# Designing a minibinder against alkaline shock protein 23

Target, bacterial alkaline shock protein 23: MTLEISNDYGKIDISNEVIASVVGGKAVECYGIVGMASRQQVRDGIAEILGHENYAKGIKVTENNGVVDIDMYIIVSYGVKISEVANNVQSTVKYTLEKSLNVSVNSINIFVQGVRVNNTGKKI

Starting minibinder, 66 residues: DNIYTTIPLGGRIITVAVIENPNGDPEYPYRVRFEVDGIFRERDATDEEAQMALDLAQRLMELAAQ

Predicted starting complex, target first:
Amino acid sequence: MTLEISNDYGKIDISNEVIASVVGGKAVECYGIVGMASRQQVRDGIAEILGHENYAKGIKVTENNGVVDIDMYIIVSYGVKISEVANNVQSTVKYTLEKSLNVSVNSINIFVQGVRVNNTGKKI
Amino acid sequence: DNIYTTIPLGGRIITVAVIENPNGDPEYPYRVRFEVDGIFRERDATDEEAQMALDLAQRLMELAAQ
């Protein structure tokens, strides 16, 4: 699915895959987020953290009349305050999409799928 | 800008959600929804009550992860 953005220079097509990749990349930089989760990870109560190449699989982009809704499936760090983490990532992602990609955002919905100890040693 | 938590505990799936209240009430800016196995209750919530609901959900998730 491709989101079309009109501007003074014509139409610019931004794929939902690009939006999802940008959102996922920004989300994992936010304090308190250990990683992205698959959208189908809840059946056994164990949410798996998606590898770097699969961040977009934890993001659902829905477009309606040039405005997007973003659903983000995340794993948070043990001991963090979920309200603070979610509000921060919502603000960061909205700013990035609106200011950097000129994408109109209707909503950013956070789905916290699990809590893990932060495994920063794996990413360093 | 809604927040959903999914908590697998005791063989059940618990969902705690904080949803922006569509009526724009400044005293109750959120609705809190608790759902277990498809049965839910929800009510208007202050900002503090919404934060308390998410704090409870976090504690349940941490318990479930043990």

The site centres on an exposed target strand running from S107 to V112. The binder's first strand pairs with it through backbone hydrogen bonds, while the binder's helix lies against two neighbouring target segments, Y78 to S83 and V112 to V115. All structures and binding effects here are computed predictions, not experimental measurements.

Each trial alters the current lead, the best design so far. Mutations are always in the binder.

1. Q: R12, on the binder's second strand, has no lasting contact with the target. What does R12H do?

A: Predicted affinity rises sharply, and this variant becomes the current lead. H12 makes no lasting contact either, although binder D1 now rests against target Q90. The contacts do not explain so large a gain.

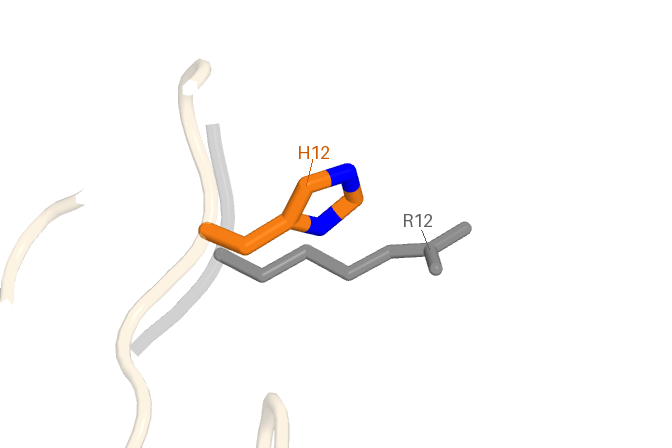
R12H, with the old side chain gray and the new one orange; target residues, blue in close-ups, are too distant to appear here. Throughout, dashed lines are the polar contacts of just the one model drawn; some don't hold up in repeat predictions, and the text doesn't count them.

2. Q: On the binder's helix, Q58 hydrogen bonds to the backbone of target V80 and touches I82, M61 covers target V112 to V115, and E62 meets target Y78 and the G79 backbone. How does Q58Y/M61Q/E62D fare?

A: It is predicted to bind far worse and is dropped. The model cannot place it reliably on the target. A bulkier residue at 58, a more polar one at 61 and a shorter one at 62 may together spoil the helix's fit.

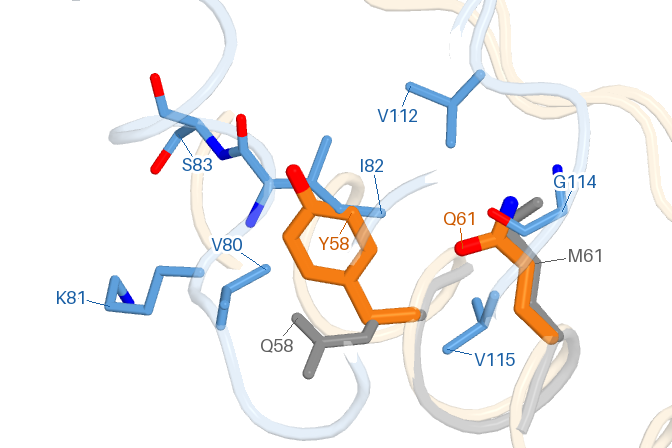
Q58Y and M61Q laid onto the earlier design's pose, near target V80, I82, V112 and V115.

3. Q: Binder T6, on the first strand, pairs its backbone with target V112 and hydrogen bonds to Q113. What follows from T6N?

A: Predicted affinity is about the same, so the current lead stays. N6 keeps both interactions and touches target Q41, while binder I13 meets target R43. Either small polar side chain seems to serve here.

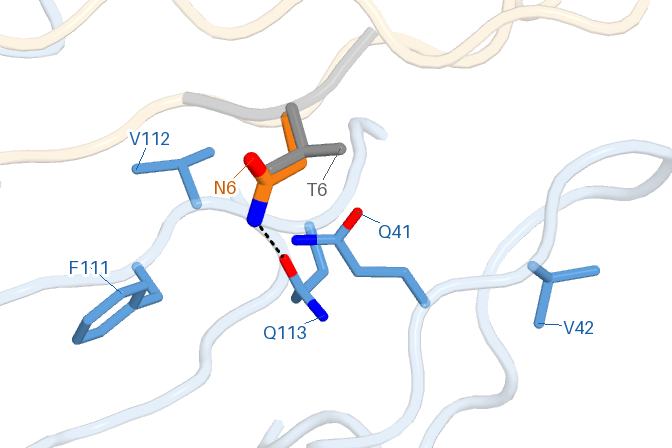
T6N beside target Q41, V112 and Q113.

4. Q: Binder T6 bonds to target V112 and Q113, binder R41 on the fourth strand has no stable target partner, and binder M61 spans target V112 to V115. What about T6N/R41V/M61L?

A: The combination is expected to enhance affinity, and all three mutations are carried forward. N6 preserves the bonds, and L61 covers just target G114 and V115. Binder I13 gains target R43 and binder Q51 hydrogen bonds to target S83, while binder T5 eases off V112. Since T6N alone is neutral, the other mutations probably contribute, but neither is isolated.

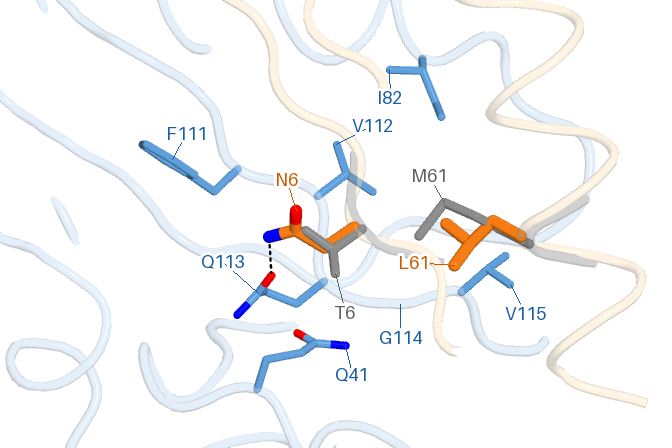
T6N and M61L near target V112, Q113, G114 and V115.

5. Q: Binder H12 now just grazes target R43. How does the design respond to H12D?

A: Predicted affinity falls, and histidine is retained. Aspartate could in principle pair with arginine, but D12 stays at the fringe of target R43 and forms no salt bridge. The contacts offer no clear cause for the loss.

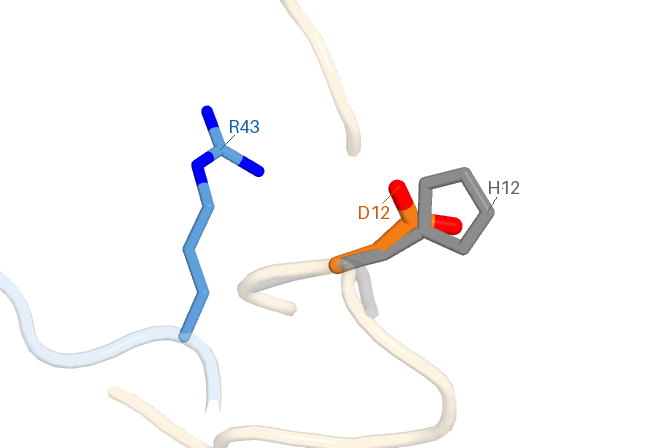
H12D with target R43.

6. Q: Along the binder's first strand, N2 bonds through its backbone to target N109 and I110, P8 skims target V42 and R43, and L9 has no regular contact. What is the effect of N2L/P8F/L9F?

A: By the model, this variant is far less likely to bind, and it is set aside. L2 keeps the backbone bonds and leans on target N109, F8 reaches target G45, and F9 finds no partner. Binder T5 regains target V112, but binder I13 loses target R43. Two large rings may disturb the end of the strand, though no single mutation can be blamed.

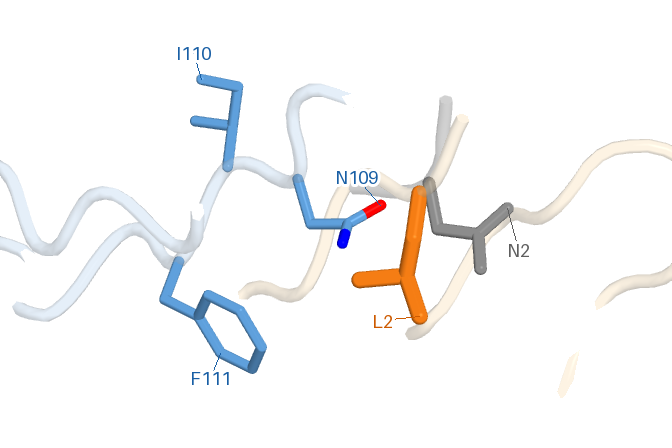
N2L alongside target N109, I110 and F111.

7. Q: With binder H12 only brushing target R43, what does H12S bring?

A: It is expected to reduce affinity, so H12 stays. S12 is similarly marginal, and a new salt bridge between binder D55 and target K81 does not rescue the design. Histidine's advantage over arginine, aspartate and serine may lie in the binder's own local structure.

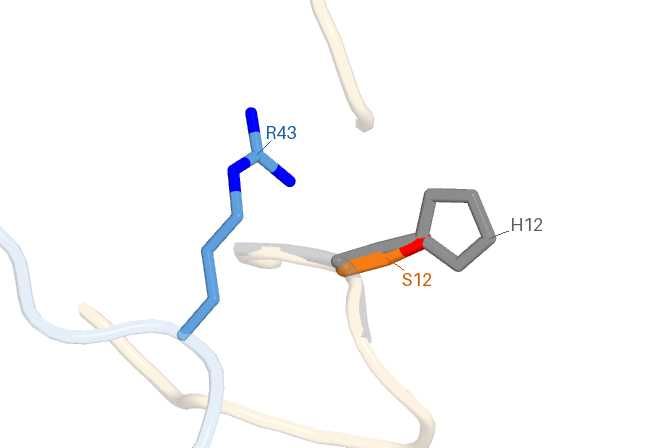
H12S with target R43.

8. Q: Binder Q58 hydrogen bonds to the backbone of target V80 and I82 and lies against K81 and I82. What happens with Q58N?

A: Predicted binding hardly changes, and the current lead keeps Q58. N58 holds both bonds and the contact with target I82, but lets go of K81. Binder N2 also settles against target N109. The amide group seems to matter more than the exact length.

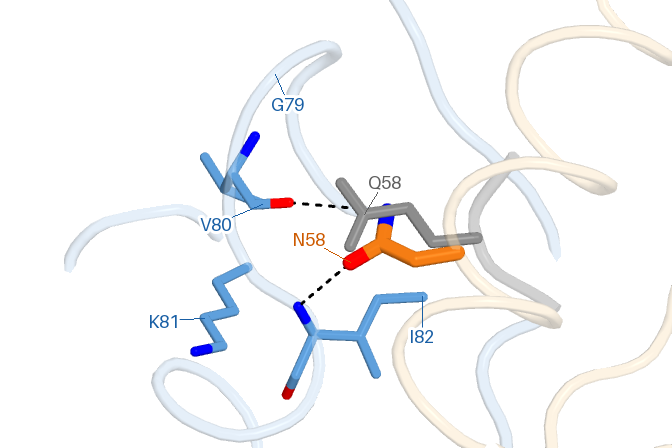
Q58N next to target V80, K81 and I82.

9. Q: Binder D1 touches target Q90 and bonds to the I108 backbone. Binder P8 lightly meets target V42 and R43, and binder D37, in a loop, grazes that same arginine. How does D1K/P8Q/D37E compare?

A: Predicted affinity falls steeply, and none of the three is kept. K1 loses the bond to target I108, Q8 bonds to the backbone of target G45, and E37 has no lasting contact. Binder I13 also leaves target R43, and binder E62 leaves target V115. Both variants lacking P8 fare badly, hinting that proline shapes the strand's end, but each carries other mutations.

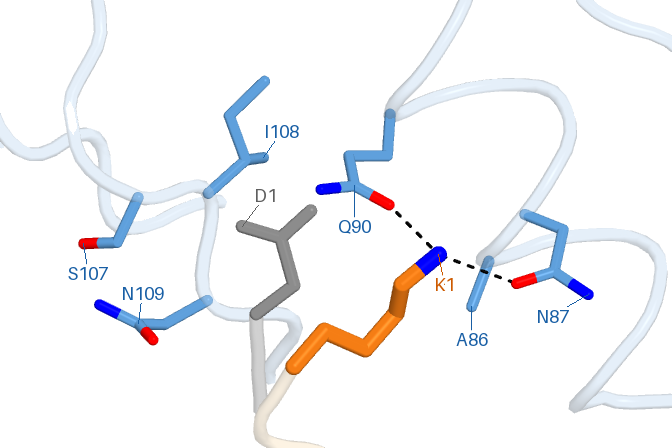
D1K near target N87, Q90 and I108.

10. Q: Binder Y4 pairs with the backbone of target I110 and V112 and rests on F111. Binder Q58 engages target V80 to I82, and binder L61 covers target G114 and V115. What comes of Y4A/Q58N/L61F?

A: The variant is predicted to bind worse and is not adopted. A4 and N58 keep their hydrogen bonds, A4 still touches target F111, and F61 spreads onto target I82, V112 and Q113. Binder E62 loses target V115. As Q58N alone is neutral, the likelier causes are the missing ring at 4 or crowding at 61.

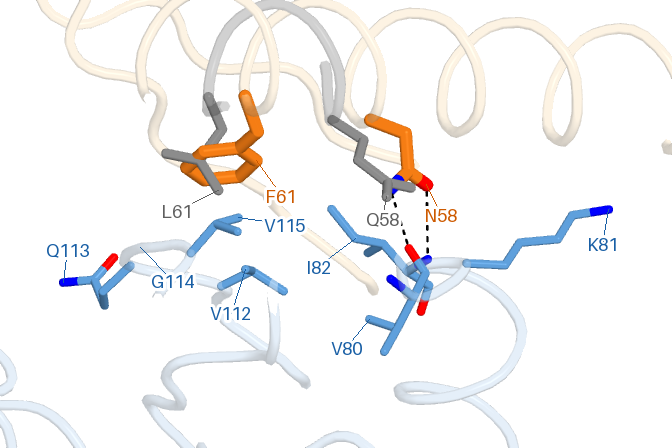
Q58N and L61F among target V80, I82, V112 and V115.

11. Q: Binder E62 lies against target Y78 and V115 and hydrogen bonds to the G79 backbone. What does E62G do?

A: The model makes binding less likely, so E62 remains. G62 loses the bond and scarcely reaches target Y78, and binder L61 slips off target V115. The missing side chain is a plausible cause, and glycine may also loosen the helix.

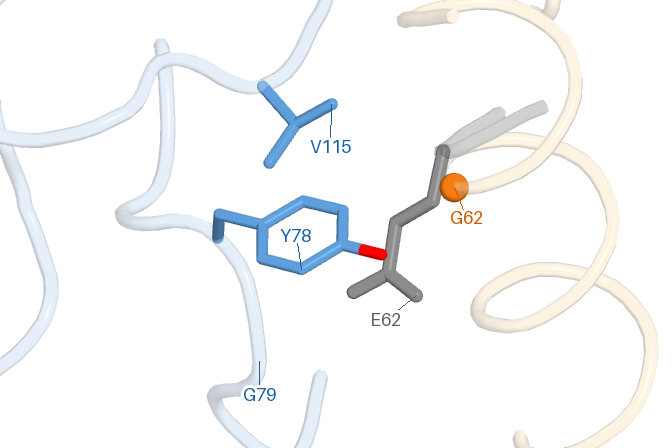
E62G beside target Y78, G79 and V115.

12. Q: At the binder's N terminus, D1 contacts target Q90 and bonds to the I108 backbone. How does D1S fare?

A: Predicted affinity holds roughly level, and the current lead is unchanged. S1 gives up target Q90 but keeps the bond to I108, suggesting that the negative charge is dispensable.

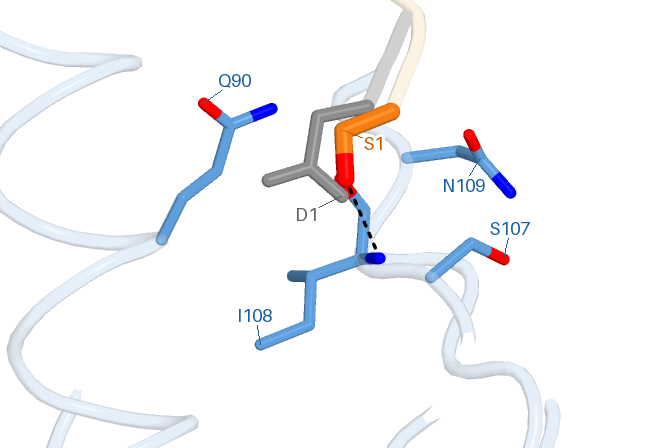
D1S near target Q90 and I108.

13. Q: Binder I13, on the second strand, sits against target Q41 and R43. What is the result of I13V?

A: It is predicted to bind about as well, and I13 stays. V13 reaches both target residues, so isoleucine's extra carbon apparently adds little.

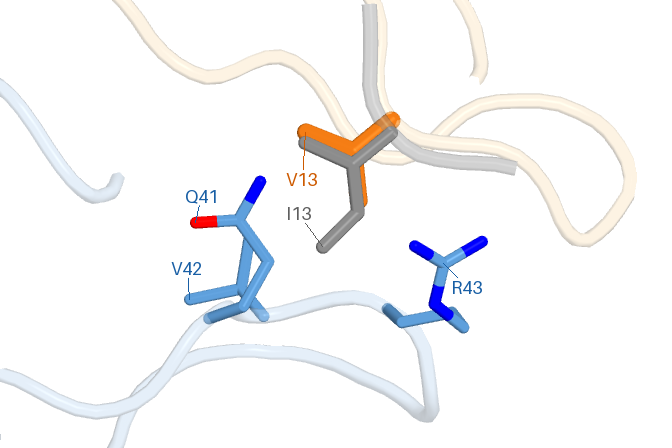
I13V with target Q41, V42 and R43.

14. Q: Binder T5, in the paired strand, makes only glancing contact with target I82 and V112. What about T5I?

A: Predicted affinity rises, and T5I joins the current lead. I5 nestles against both residues, while binder N2 adds a backbone hydrogen bond to target Q90 and contact with N109. Isoleucine keeps threonine's strand-friendly branching but is larger and lacks the hydroxyl, which probably suits this nonpolar patch.

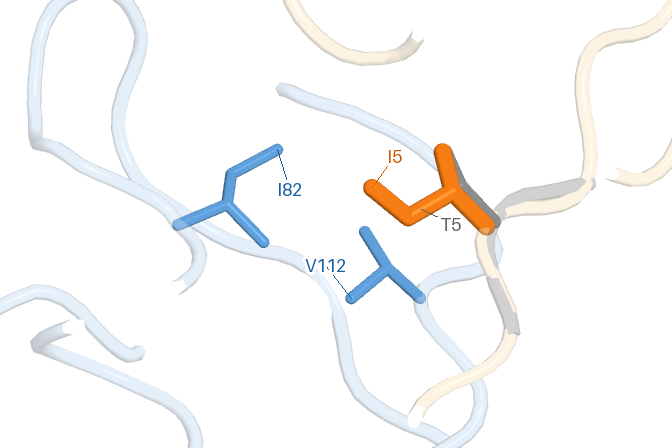
T5I beside target I82 and V112.

15. Q: Binder H12 skims target R43, binder E62 engages target Y78, G79 and V115, and the binder's C-terminal Q66 just reaches Y78. How does H12Y/E62M/Q66W compare?

A: This set is expected to reduce affinity and is discarded. Y12 remains peripheral, W66 touches and hydrogen bonds to target Y78, and M62 retains only Y78. Losing H12 or E62 may outweigh anything tryptophan offers, in line with the single mutations at those positions.

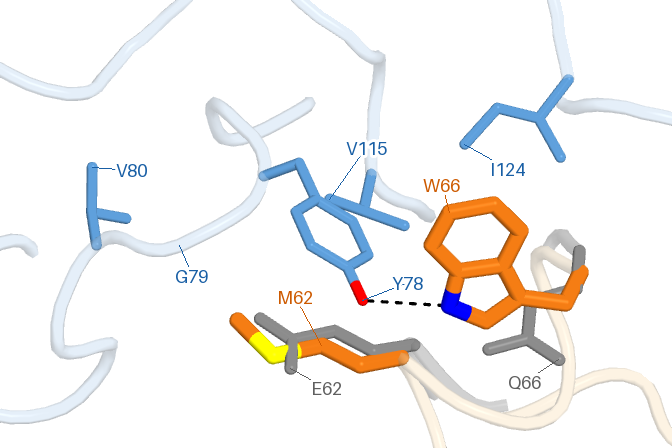
E62M and Q66W near target Y78, G79 and V115.

16. Q: Binder N6 bonds to target V112 and Q113, binder G24 lies in a loop without stable target contact, and binder L61 covers target G114 and V115. What follows from N6T/G24K/L61M?

A: It is predicted to bind worse, so the current lead stands. T6 keeps the backbone pairing but loses target Q113, K24 finds no partner, and M61 adds target V112. Binder P8 gains target G45, while binder I13 loses target Q41 and R43. The lost contacts may matter, but the mutations' effects cannot be separated.

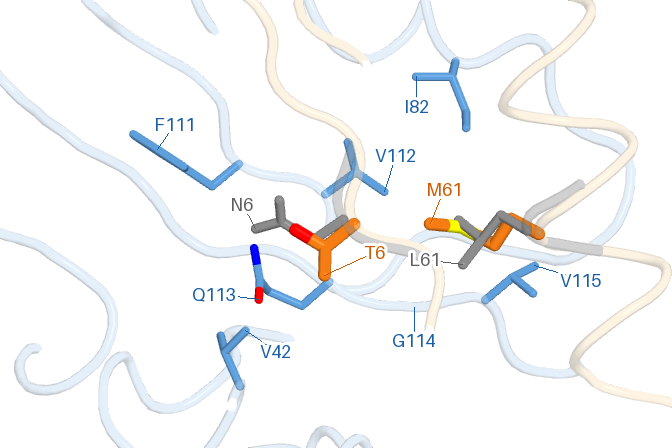
N6T and L61M near target V112, Q113, G114 and V115.

The best design overall comes from trial 14. It carries T5I/T6N/R12H/R41V/M61L and is predicted to bind far better than the start, with a confidently modelled interface.

Final sequence: DNIYINIPLGGHIITVAVIENPNGDPEYPYRVRFEVDGIFVERDATDEEAQMALDLAQRLLELAAQ

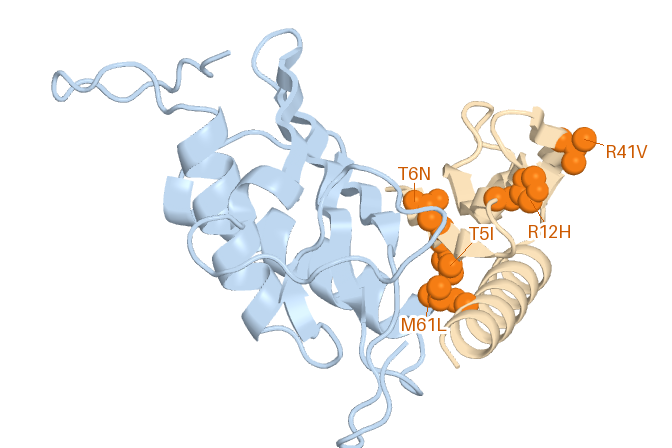
The final complex, with the target pale blue, the binder pale orange and the side chains of T5I/T6N/R12H/R41V/M61L as orange spheres.

The predictions favor a binder whose positions 2, 4 and 6 pair their backbones with target I110 and V112, with a branched nonpolar residue at 5 against target I82 and V112. Small hydrogen-bonding side chains suit binder positions 1 and 6, and isoleucine or valine suits 13. On the helix, they favor an amide at 58 for the backbone of target V80 and I82, and glutamate at 62 for target Y78, G79 and V115. Histidine is preferred at binder position 12 despite its minimal contact.

The model disfavors glycine at 62 and arginine, aspartate or serine at 12. It also leans against replacing binder Y4, P8 or the nonpolar L61, though that evidence comes only from combined mutations.